# Side-chain recognition of DevR by a minibinder

The target is the transcriptional regulatory protein DevR (DosR) from Comamonadaceae.

Target sequence: MLLATILVEDSRTIRDNLIAALLEFADVEVLATAETASEAILAAARFAERWNLMILDLFLKEGSGLTVLRAFKERRSDQRIVVLTNYATPDIRSRCVMAGASAVFDKSTELEAFFDYLSA

Starting binder sequence: MRKKRKKLKRLKRRLRSLLKAFLEQIAIYEARIRASGSGSYGNKASRIFLEFMEAAYVRFSSTNDNSDDEKILKRVYILALRLFFKLISQ

Here is the predicted structure of the unmutated complex.
């Protein structure tokens, strides 16, 4: 199934390398990238009829990924928001789930699981 | 067969590019340690790279079937990417 994706990540190095892996190992079309919470919300609104995956980092250049999660807690059943972030402690995971995240993965310890999740 | 071979060549090229980025980041990290005089911190990047090399060796050594090369390269690529993200996130 094609994953029409909004990627929210403020590091260009991480963003570029993650996109390369997504295009290679997942059935992904990247609709937009965003570096801030405001940009993510605008991108999600712009592509409201198309996106079905948001890959979301919590620690952004401006704003918080939790703000983005809360803004889209009510969404279409075919829209998933997957948090991919550093330092995904149990407390952070709990906060993400309560804010409506579909899944939470740590970039530095769970990247394999993240890619497996996208293939399921 | 042509599609699988082309994908395999592409994966190998991408892996080589990622390994070059690893080596560059290790060199940058070591230069910072030399400038600061902090001897023991210079080994963190090397340990992450060695962890990658050991994991890759185990995965390649356990294959008995060339039809699995793409799956193995995918696993190695994602592992290398994870360790690269770990290195640059400090």
């Amino acid at each position: 199934m094609l994953l029409a994706t909004i990627l929210v990540e403020d590091s260009r190095t991480i963003r570029d390398n993650l996109i390369a892996a997504l295009l290679e190992f997942a059935d992904v079309e990247v609709l937009a990238t965003a570096e801030t919470a405001s940009e993510a919300i605008l991108a999600a609104a712009r592509f409201a009829e198309r996106w079905n995956l948001m890959i979301l980092d919590l620690f952004l250049k401006e704003g918080s990924g939790l703000t983005v999660l809360r803004a889209f807690k009510e969404r279409r059943s075919d829209q998933r928001i997957v948090v991919l972030t550093n330092y995904a402690t149990p407390d952070i995971r709990s906060r993400c789930v309560m804010a409506g995240a579909s899944a939470v993965f740590d970039k530095s310890t769970e990247l394999e699981a993240f890619f497996d999740y996208l293939s399921a | 067969m042509r599609k699988k071979r082309k994908k395999l060549k592409r994966l190998k090229r991408r892996l080589r590019s990622l390994l070059k980025a690893f080596l560059e980041q290790i060199a940058i990290y070591e230069a910072r340690i030399r400038a600061s005089g902090s001897g023991s911190y210079g080994n963190k990047a090397s340990r992450i790279f060695l962890e990658f090399m050991e994991a890759a060796y185990v995965r390649f050594s356990s294959t008995n079937d060339n039809s699995d090369d793409e799956k193995i390269l995918k696993r190695v690529y994602i592992l290398a990417l994870r360790l690269f993200f770990k290195l640059i996130s400090q």

Every structure and binding outcome here comes from computation rather than experiment.

## The contact face of helix 3

Once p.Phe85Leu/p.Lys86Gln/p.Ile88Gln is in the binder, predicted affinity is far lower. In the starting design, which remains the incumbent, Phe85 lies against target Ile14, Asn17, Leu18, Lys107 and Leu111. Binder Lys86 meets target Ser108, and binder Ile88 covers target Thr13 and Ile14. The candidate cannot be placed reliably, so lost hydrophobic surface is only a possible cause.

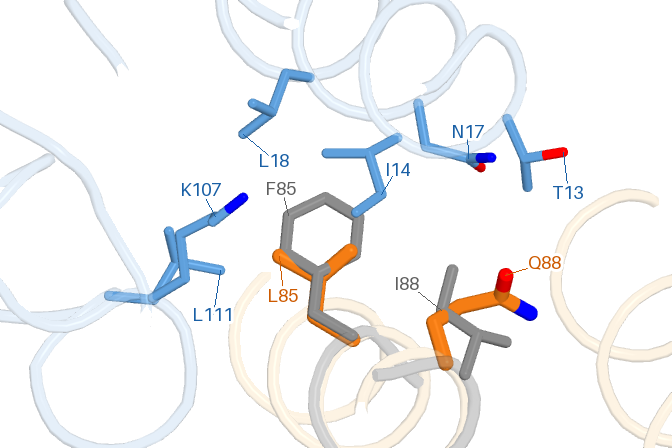
The changes p.Phe85Leu/p.Ile88Gln, with old side chains gray, new ones orange, and target residues, including Ile14 and Leu111, blue. Only one of the repeated predictions is pictured each time, with dashes for its possible hydrogen bonds; the description keeps to bonds found in a majority of the models.

Predicted binding under p.Leu18Met/p.Leu81Ala/p.Lys86Ser is severely impaired. Binder Leu81 normally rests on target Asn17 and Leu111, and alanine may leave a hollow there. No dependable complex emerges to test that idea.

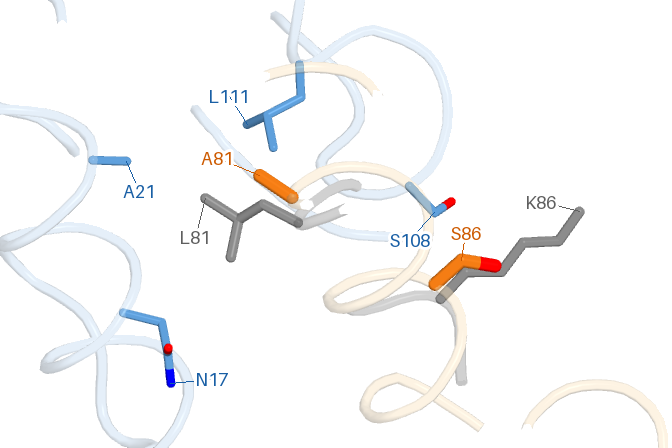
The changes p.Leu81Ala/p.Lys86Ser beside target Asn17, Ser108 and Leu111.

Think of p.Tyr77Leu as a predicted downgrade to binding. Both side chains touch target Phe25, but an aromatic ring probably offers that phenylalanine a broader, better-fitting surface than branched leucine does.

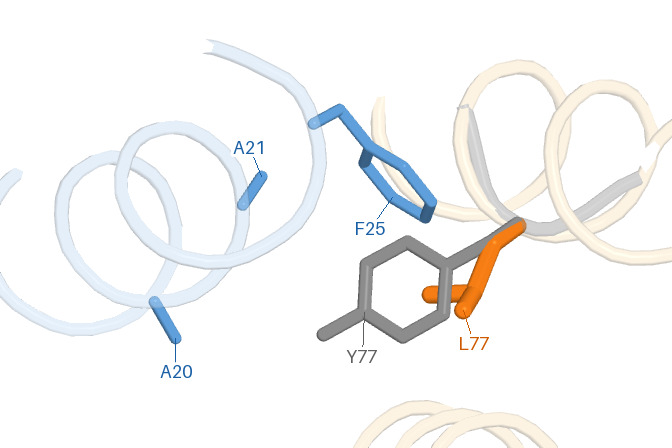
The change p.Tyr77Leu near target Ala20, Ala21 and Phe25.

The p.Tyr77Leu/p.Ile78Val/p.Lys86Tyr variant is expected to lose much of its affinity. It repeats the unfavorable leucine and shortens binder Ile78, which contacts target Phe25, Leu111, Glu112 and Phe115. Its position on the target is uncertain, and the starting design stays the incumbent.

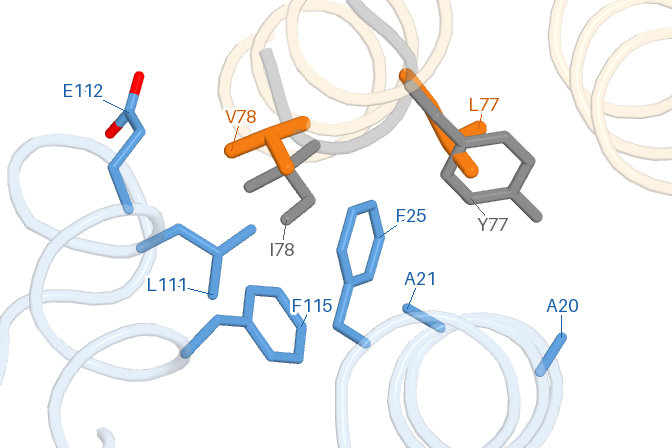
The changes p.Tyr77Leu/p.Ile78Val with target Phe25, Leu111, Glu112 and Phe115.

## Around target Ile14 and Asn17

Variant p.Leu18Val is computed to be affinity-enhancing and becomes the incumbent. At this helix 1 position, leucine and valine both merely graze target Asn17, while elsewhere binder Phe85 loses touch with target Lys107. The contacts do not explain the gain.

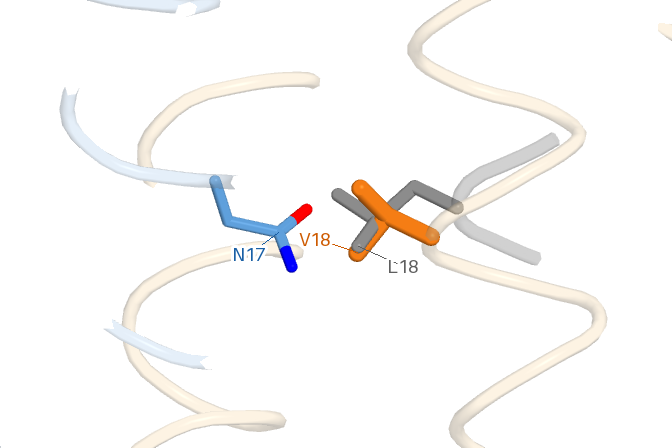
The change p.Leu18Val beside target Asn17.

According to the prediction, p.Asn43Trp/p.Asn64Phe/p.Phe85Leu makes the binder better at holding the target, and all three changes carry forward. Binder positions 43 and 64, in helix 2, make no lasting target contact before or after. Binder Leu85 keeps target Ile14 and Leu111, gives up Asn17 and Leu18, and reaches Lys107.

Nearby, binder Tyr77 gains target Ala21 and Glu24, and binder Leu81 gains target Phe115, although losses include the salt bridge from binder Arg10 to target Glu24. The smaller leucine may let helix 3 settle differently, but no single change can take the credit.

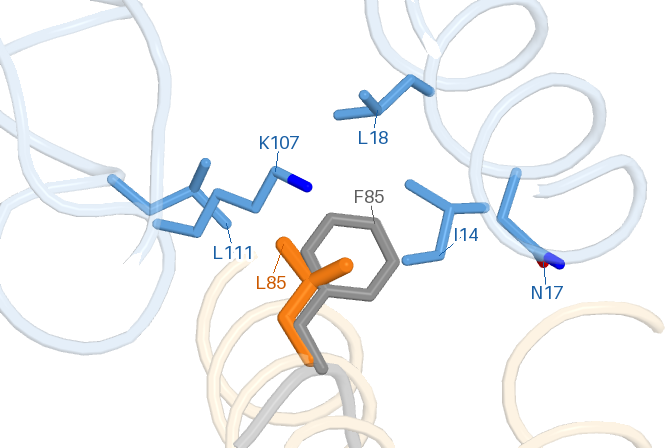
The change p.Phe85Leu among target Ile14, Asn17, Leu18, Lys107 and Leu111.

With p.Leu81Ile/p.Lys86Glu in the sequence, affinity is expected to be far lower. Binder Leu81 spans target Asn17, Leu111 and Phe115, where isoleucine's branch near the backbone may fit poorly. Glutamate also reverses the charge beside target Ser108. Without a trustworthy model of the complex, either could be responsible.

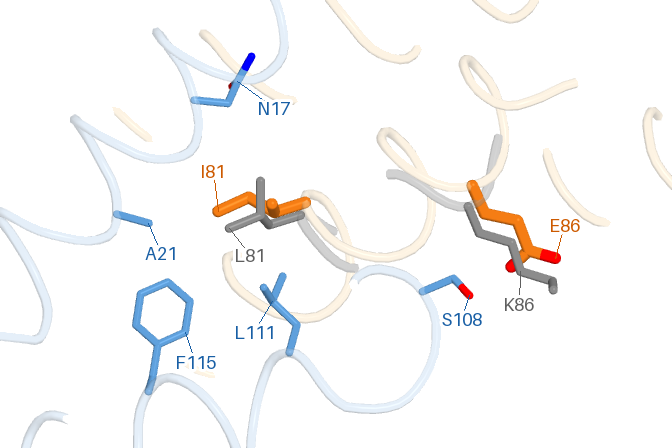
The changes p.Leu81Ile/p.Lys86Glu near target Asn17, Ser108, Leu111 and Phe115.

Modelled binding under p.Arg10Tyr/p.Ile88Leu is impaired. Binder position 10 only brushes target Glu24 either way. Binder Leu88 keeps target Ile14 but loses Thr13, and binder Leu81 leaves target Phe115. Poorer packing seems to outweigh a restored salt bridge between binder Arg82 and target Glu112.

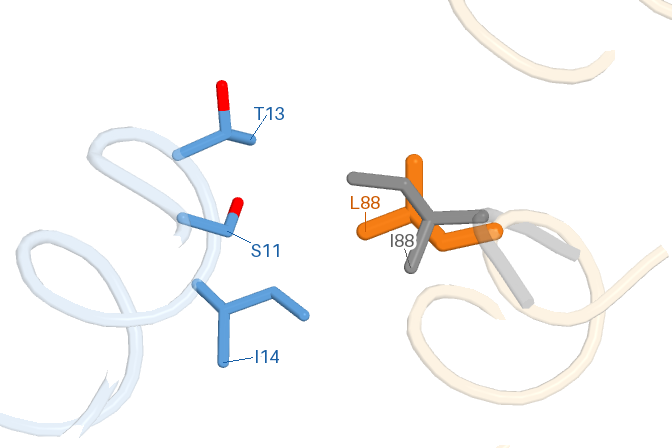
The change p.Ile88Leu beside target Ser11, Thr13 and Ile14.

## Target Phe25, Leu111 and their surroundings

Think of p.Arg32Lys/p.Ala56Ser/p.Ile78Arg as a downgrade to computed binding. Binder positions 32 and 56 form no persistent target contact. Binder Arg78 meets target Phe25 and Glu112 as isoleucine does, with no salt bridge, while binder Tyr77 gains a hydrogen bond to the backbone of target Ala21. An unpaired charge beside hydrophobic surface may be the cost.

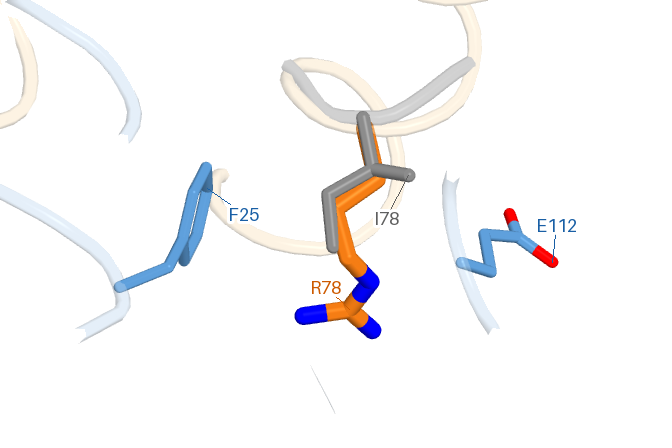
The change p.Ile78Arg with target Phe25 and Glu112.

The p.Arg82His/p.Leu85Val/p.Lys86Leu variant loses predicted affinity. Binder His82 adds hydrogen bonds to the backbone of target Ser108 and Leu111, binder Ser89 bonds to target Asn86, and binder Leu86 stays on target Ser108. However, the short binder Val85 no longer reaches target Ile14 or Leu111, suggesting that the polar gains do not repay the lost hydrophobic contact.

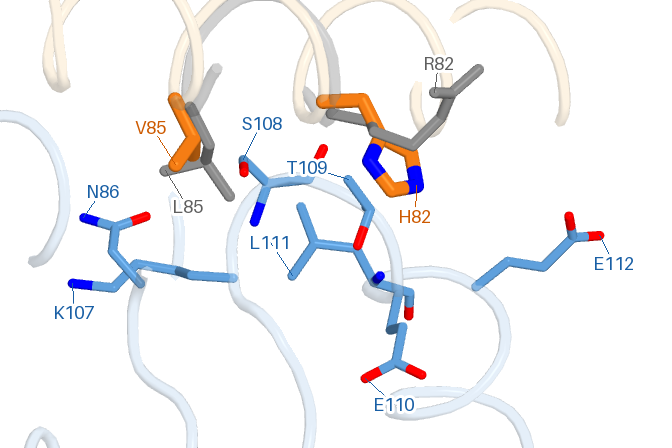
The changes p.Arg82His/p.Leu85Val near target Asn86 and Lys107 through Glu112.

Variant p.Phe84Gln/p.Lys86Gln is predicted to be strongly affinity-lowering. The ring of binder Phe84 covers target Thr13 and Asn17, whereas glutamine offers only a hydrogen bond to the latter. Binder Gln86 still meets target Ser108. Among other shifts, binder Leu85 leaves target Leu111, so the ring may help seat the helix.

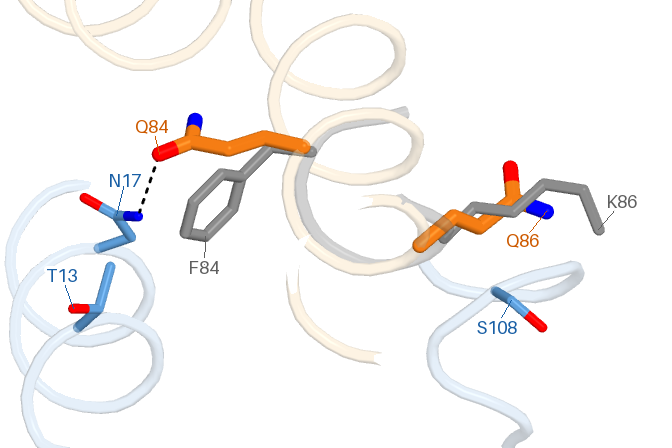
The changes p.Phe84Gln/p.Lys86Gln beside target Thr13, Asn17 and Ser108.

According to the prediction, p.Ser17Asn/p.Tyr77Phe/p.Arg82Lys leaves the binder about as good at holding the target, and the incumbent stays. Binder position 17 remains marginal. Binder Phe77 keeps tyrosine's partners and adds target Ala20, hinting that the hydroxyl is dispensable. Binder Lys82 trades target Ser108 and Leu111 for a salt bridge with target Glu112.

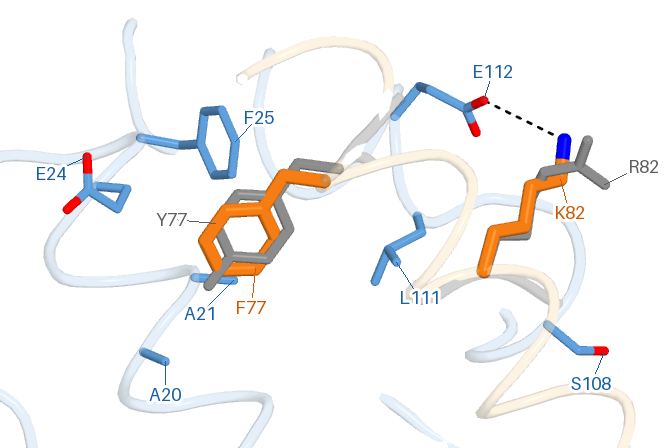
The changes p.Tyr77Phe/p.Arg82Lys with target Ala20, Phe25, Leu111 and Glu112.

Once p.Ile78Met/p.Arg82Lys is in the sequence, predicted affinity is higher, and this candidate becomes the incumbent. Binder Met78 retains target Phe25 and Glu112 and extends to Leu111 and Phe115. Binder Lys82 keeps target Leu111 but not Ser108. Flexible, unbranched methionine plausibly fills this largely hydrophobic patch better, though it is not tested alone.

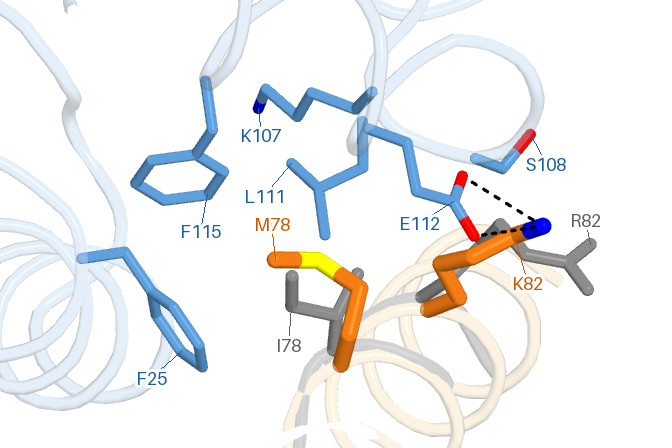
The changes p.Ile78Met/p.Arg82Lys among target Phe25, Leu111, Glu112 and Phe115.

## The target helix from Thr13 to Phe25

Computed binding under p.Arg14Asn/p.Ala21Asp is greatly impaired. Binder Arg14 lies along target Leu23 and Glu24 and forms a salt bridge with the glutamate, to which asparagine makes only a hydrogen bond. Binder Asp21 presses on target Thr13 and bonds to target Asn17, which alanine scarcely reaches. Stripping water from that carboxylate could be costly.

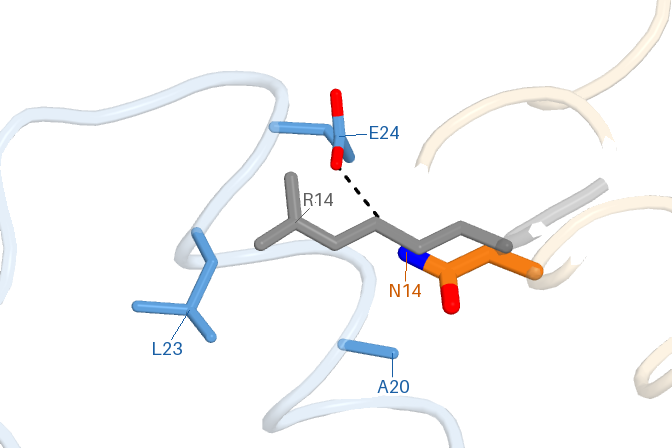
The change p.Arg14Asn near target Ala20, Leu23 and Glu24.

Think of p.Arg14Asn/p.Tyr77Phe as roughly neutral for predicted binding, leaving the incumbent in place. Binder Asn14 again bonds to target Glu24 and now touches Ala20. Binder Phe77 also gains target Ala20, but loses the incumbent's hydrogen bond to the backbone of target Ala21. This points to the aspartate as the previous candidate's liability, unless phenylalanine compensates here.

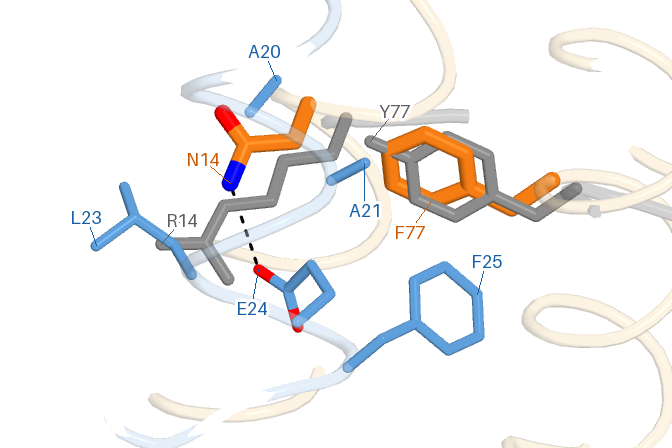
The changes p.Arg14Asn/p.Tyr77Phe beside target Ala20, Ala21, Glu24 and Phe25.

The p.Leu81Met/p.Lys82Ala/p.Phe84Asn variant loses a great deal of modelled affinity. Binder Met81 adds target Asn17, Leu18 and Ala21, but binder positions 82 and 85 both leave target Leu111. Binder Asn84, like the earlier glutamine, replaces ring packing with a hydrogen bond to target Asn17. New salt bridges from binder Lys74 and Arg75 to target Asp116 and Glu112, respectively, apparently cannot offset these losses.

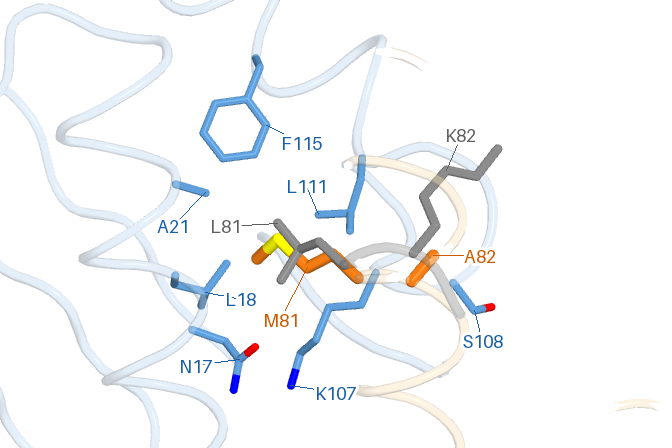
The changes p.Leu81Met/p.Lys82Ala with target Asn17, Leu18, Ala21, Ser108 and Leu111.

Variant p.Tyr77Met/p.Phe84Arg is computed to be sharply affinity-lowering. It removes the binder's tyrosine from target Ala21, Glu24 and Phe25, and its phenylalanine from target Thr13 and Asn17. No credible binding arrangement results, perhaps because these rings help position helix 3.

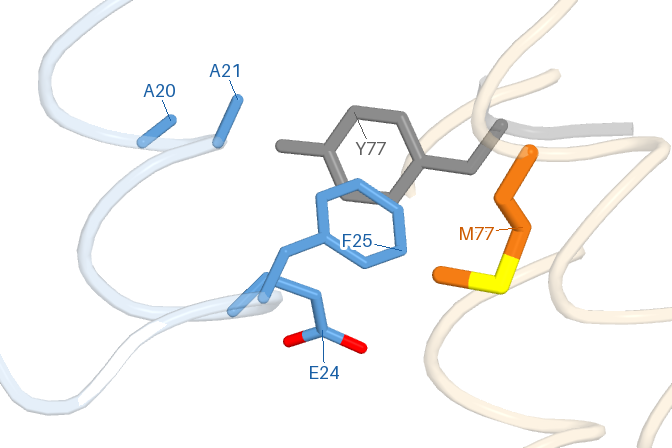
The change p.Tyr77Met near target Ala21, Glu24 and Phe25.

According to the prediction, p.Tyr77Trp/p.Ile88Leu makes the binder far worse at holding the target. Binder Trp77 adds target Ala20 but lacks the backbone hydrogen bond to target Ala21, and binder Leu88 again misses target Thr13. Binder Lys82 also leaves target Leu111. The bulky indole may displace its neighbors, though the leucine could share the blame.

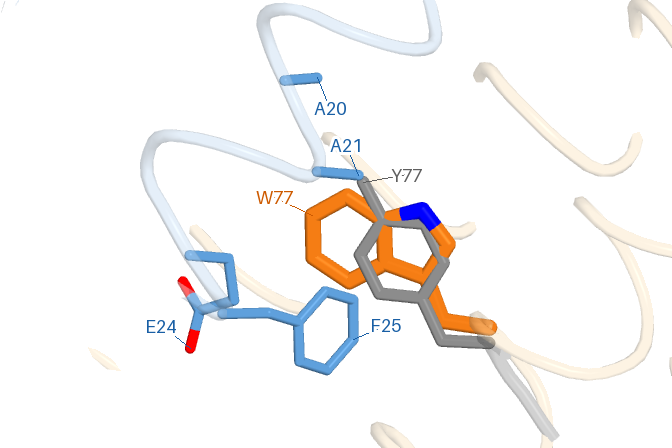
The change p.Tyr77Trp beside target Ala20, Ala21, Glu24 and Phe25.

## The whole interface

The best design carries p.Leu18Val/p.Asn43Trp/p.Asn64Phe/p.Ile78Met/p.Arg82Lys/p.Phe85Leu. Its predicted binding is far better than that of the starting design, and its interface is modelled with confidence.

Final binder sequence: MRKKRKKLKRLKRRLRSVLKAFLEQIAIYEARIRASGSGSYGWKASRIFLEFMEAAYVRFSSTFDNSDDEKILKRVYMLALKLFLKLISQ

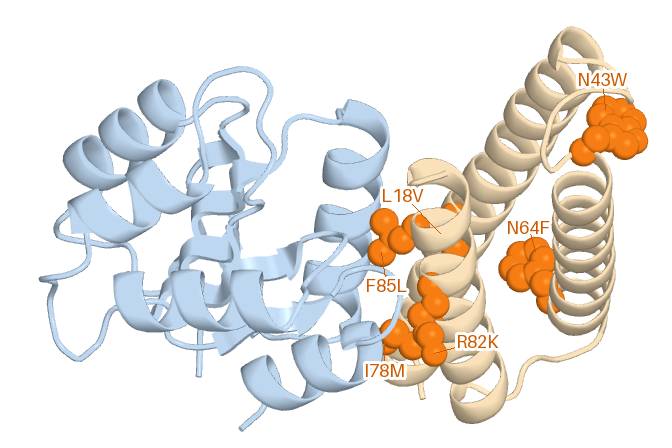
The final complex, with the target pale blue, the binder pale orange and side chains that differ from the start as orange spheres.

The predictions favor a hydrophobic face on binder helix 3, with tyrosine or phenylalanine at 77 against target Phe25, methionine at 78 reaching target Leu111 and Phe115, and phenylalanine at 84 over target Thr13 and Asn17. Binder leucines at 81 and 85 meet target Leu111, and binder Ile88 covers target Thr13 and Ile14. At the binder's rim, they favor Val18 and accommodate lysines at 82 and 86, while the salt bridge from Arg14 to target Glu24 appears replaceable.

They disfavor leucine at binder position 77. On evidence from combined changes, they also disfavor polar residues at 84, arginine at 78, aspartate at 21, shorter side chains at 78, 81 or 85, methionine or tryptophan at 77, and leucine or glutamine at 88. In these models, extra hydrogen bonds and salt bridges do not make up for lost hydrophobic fit.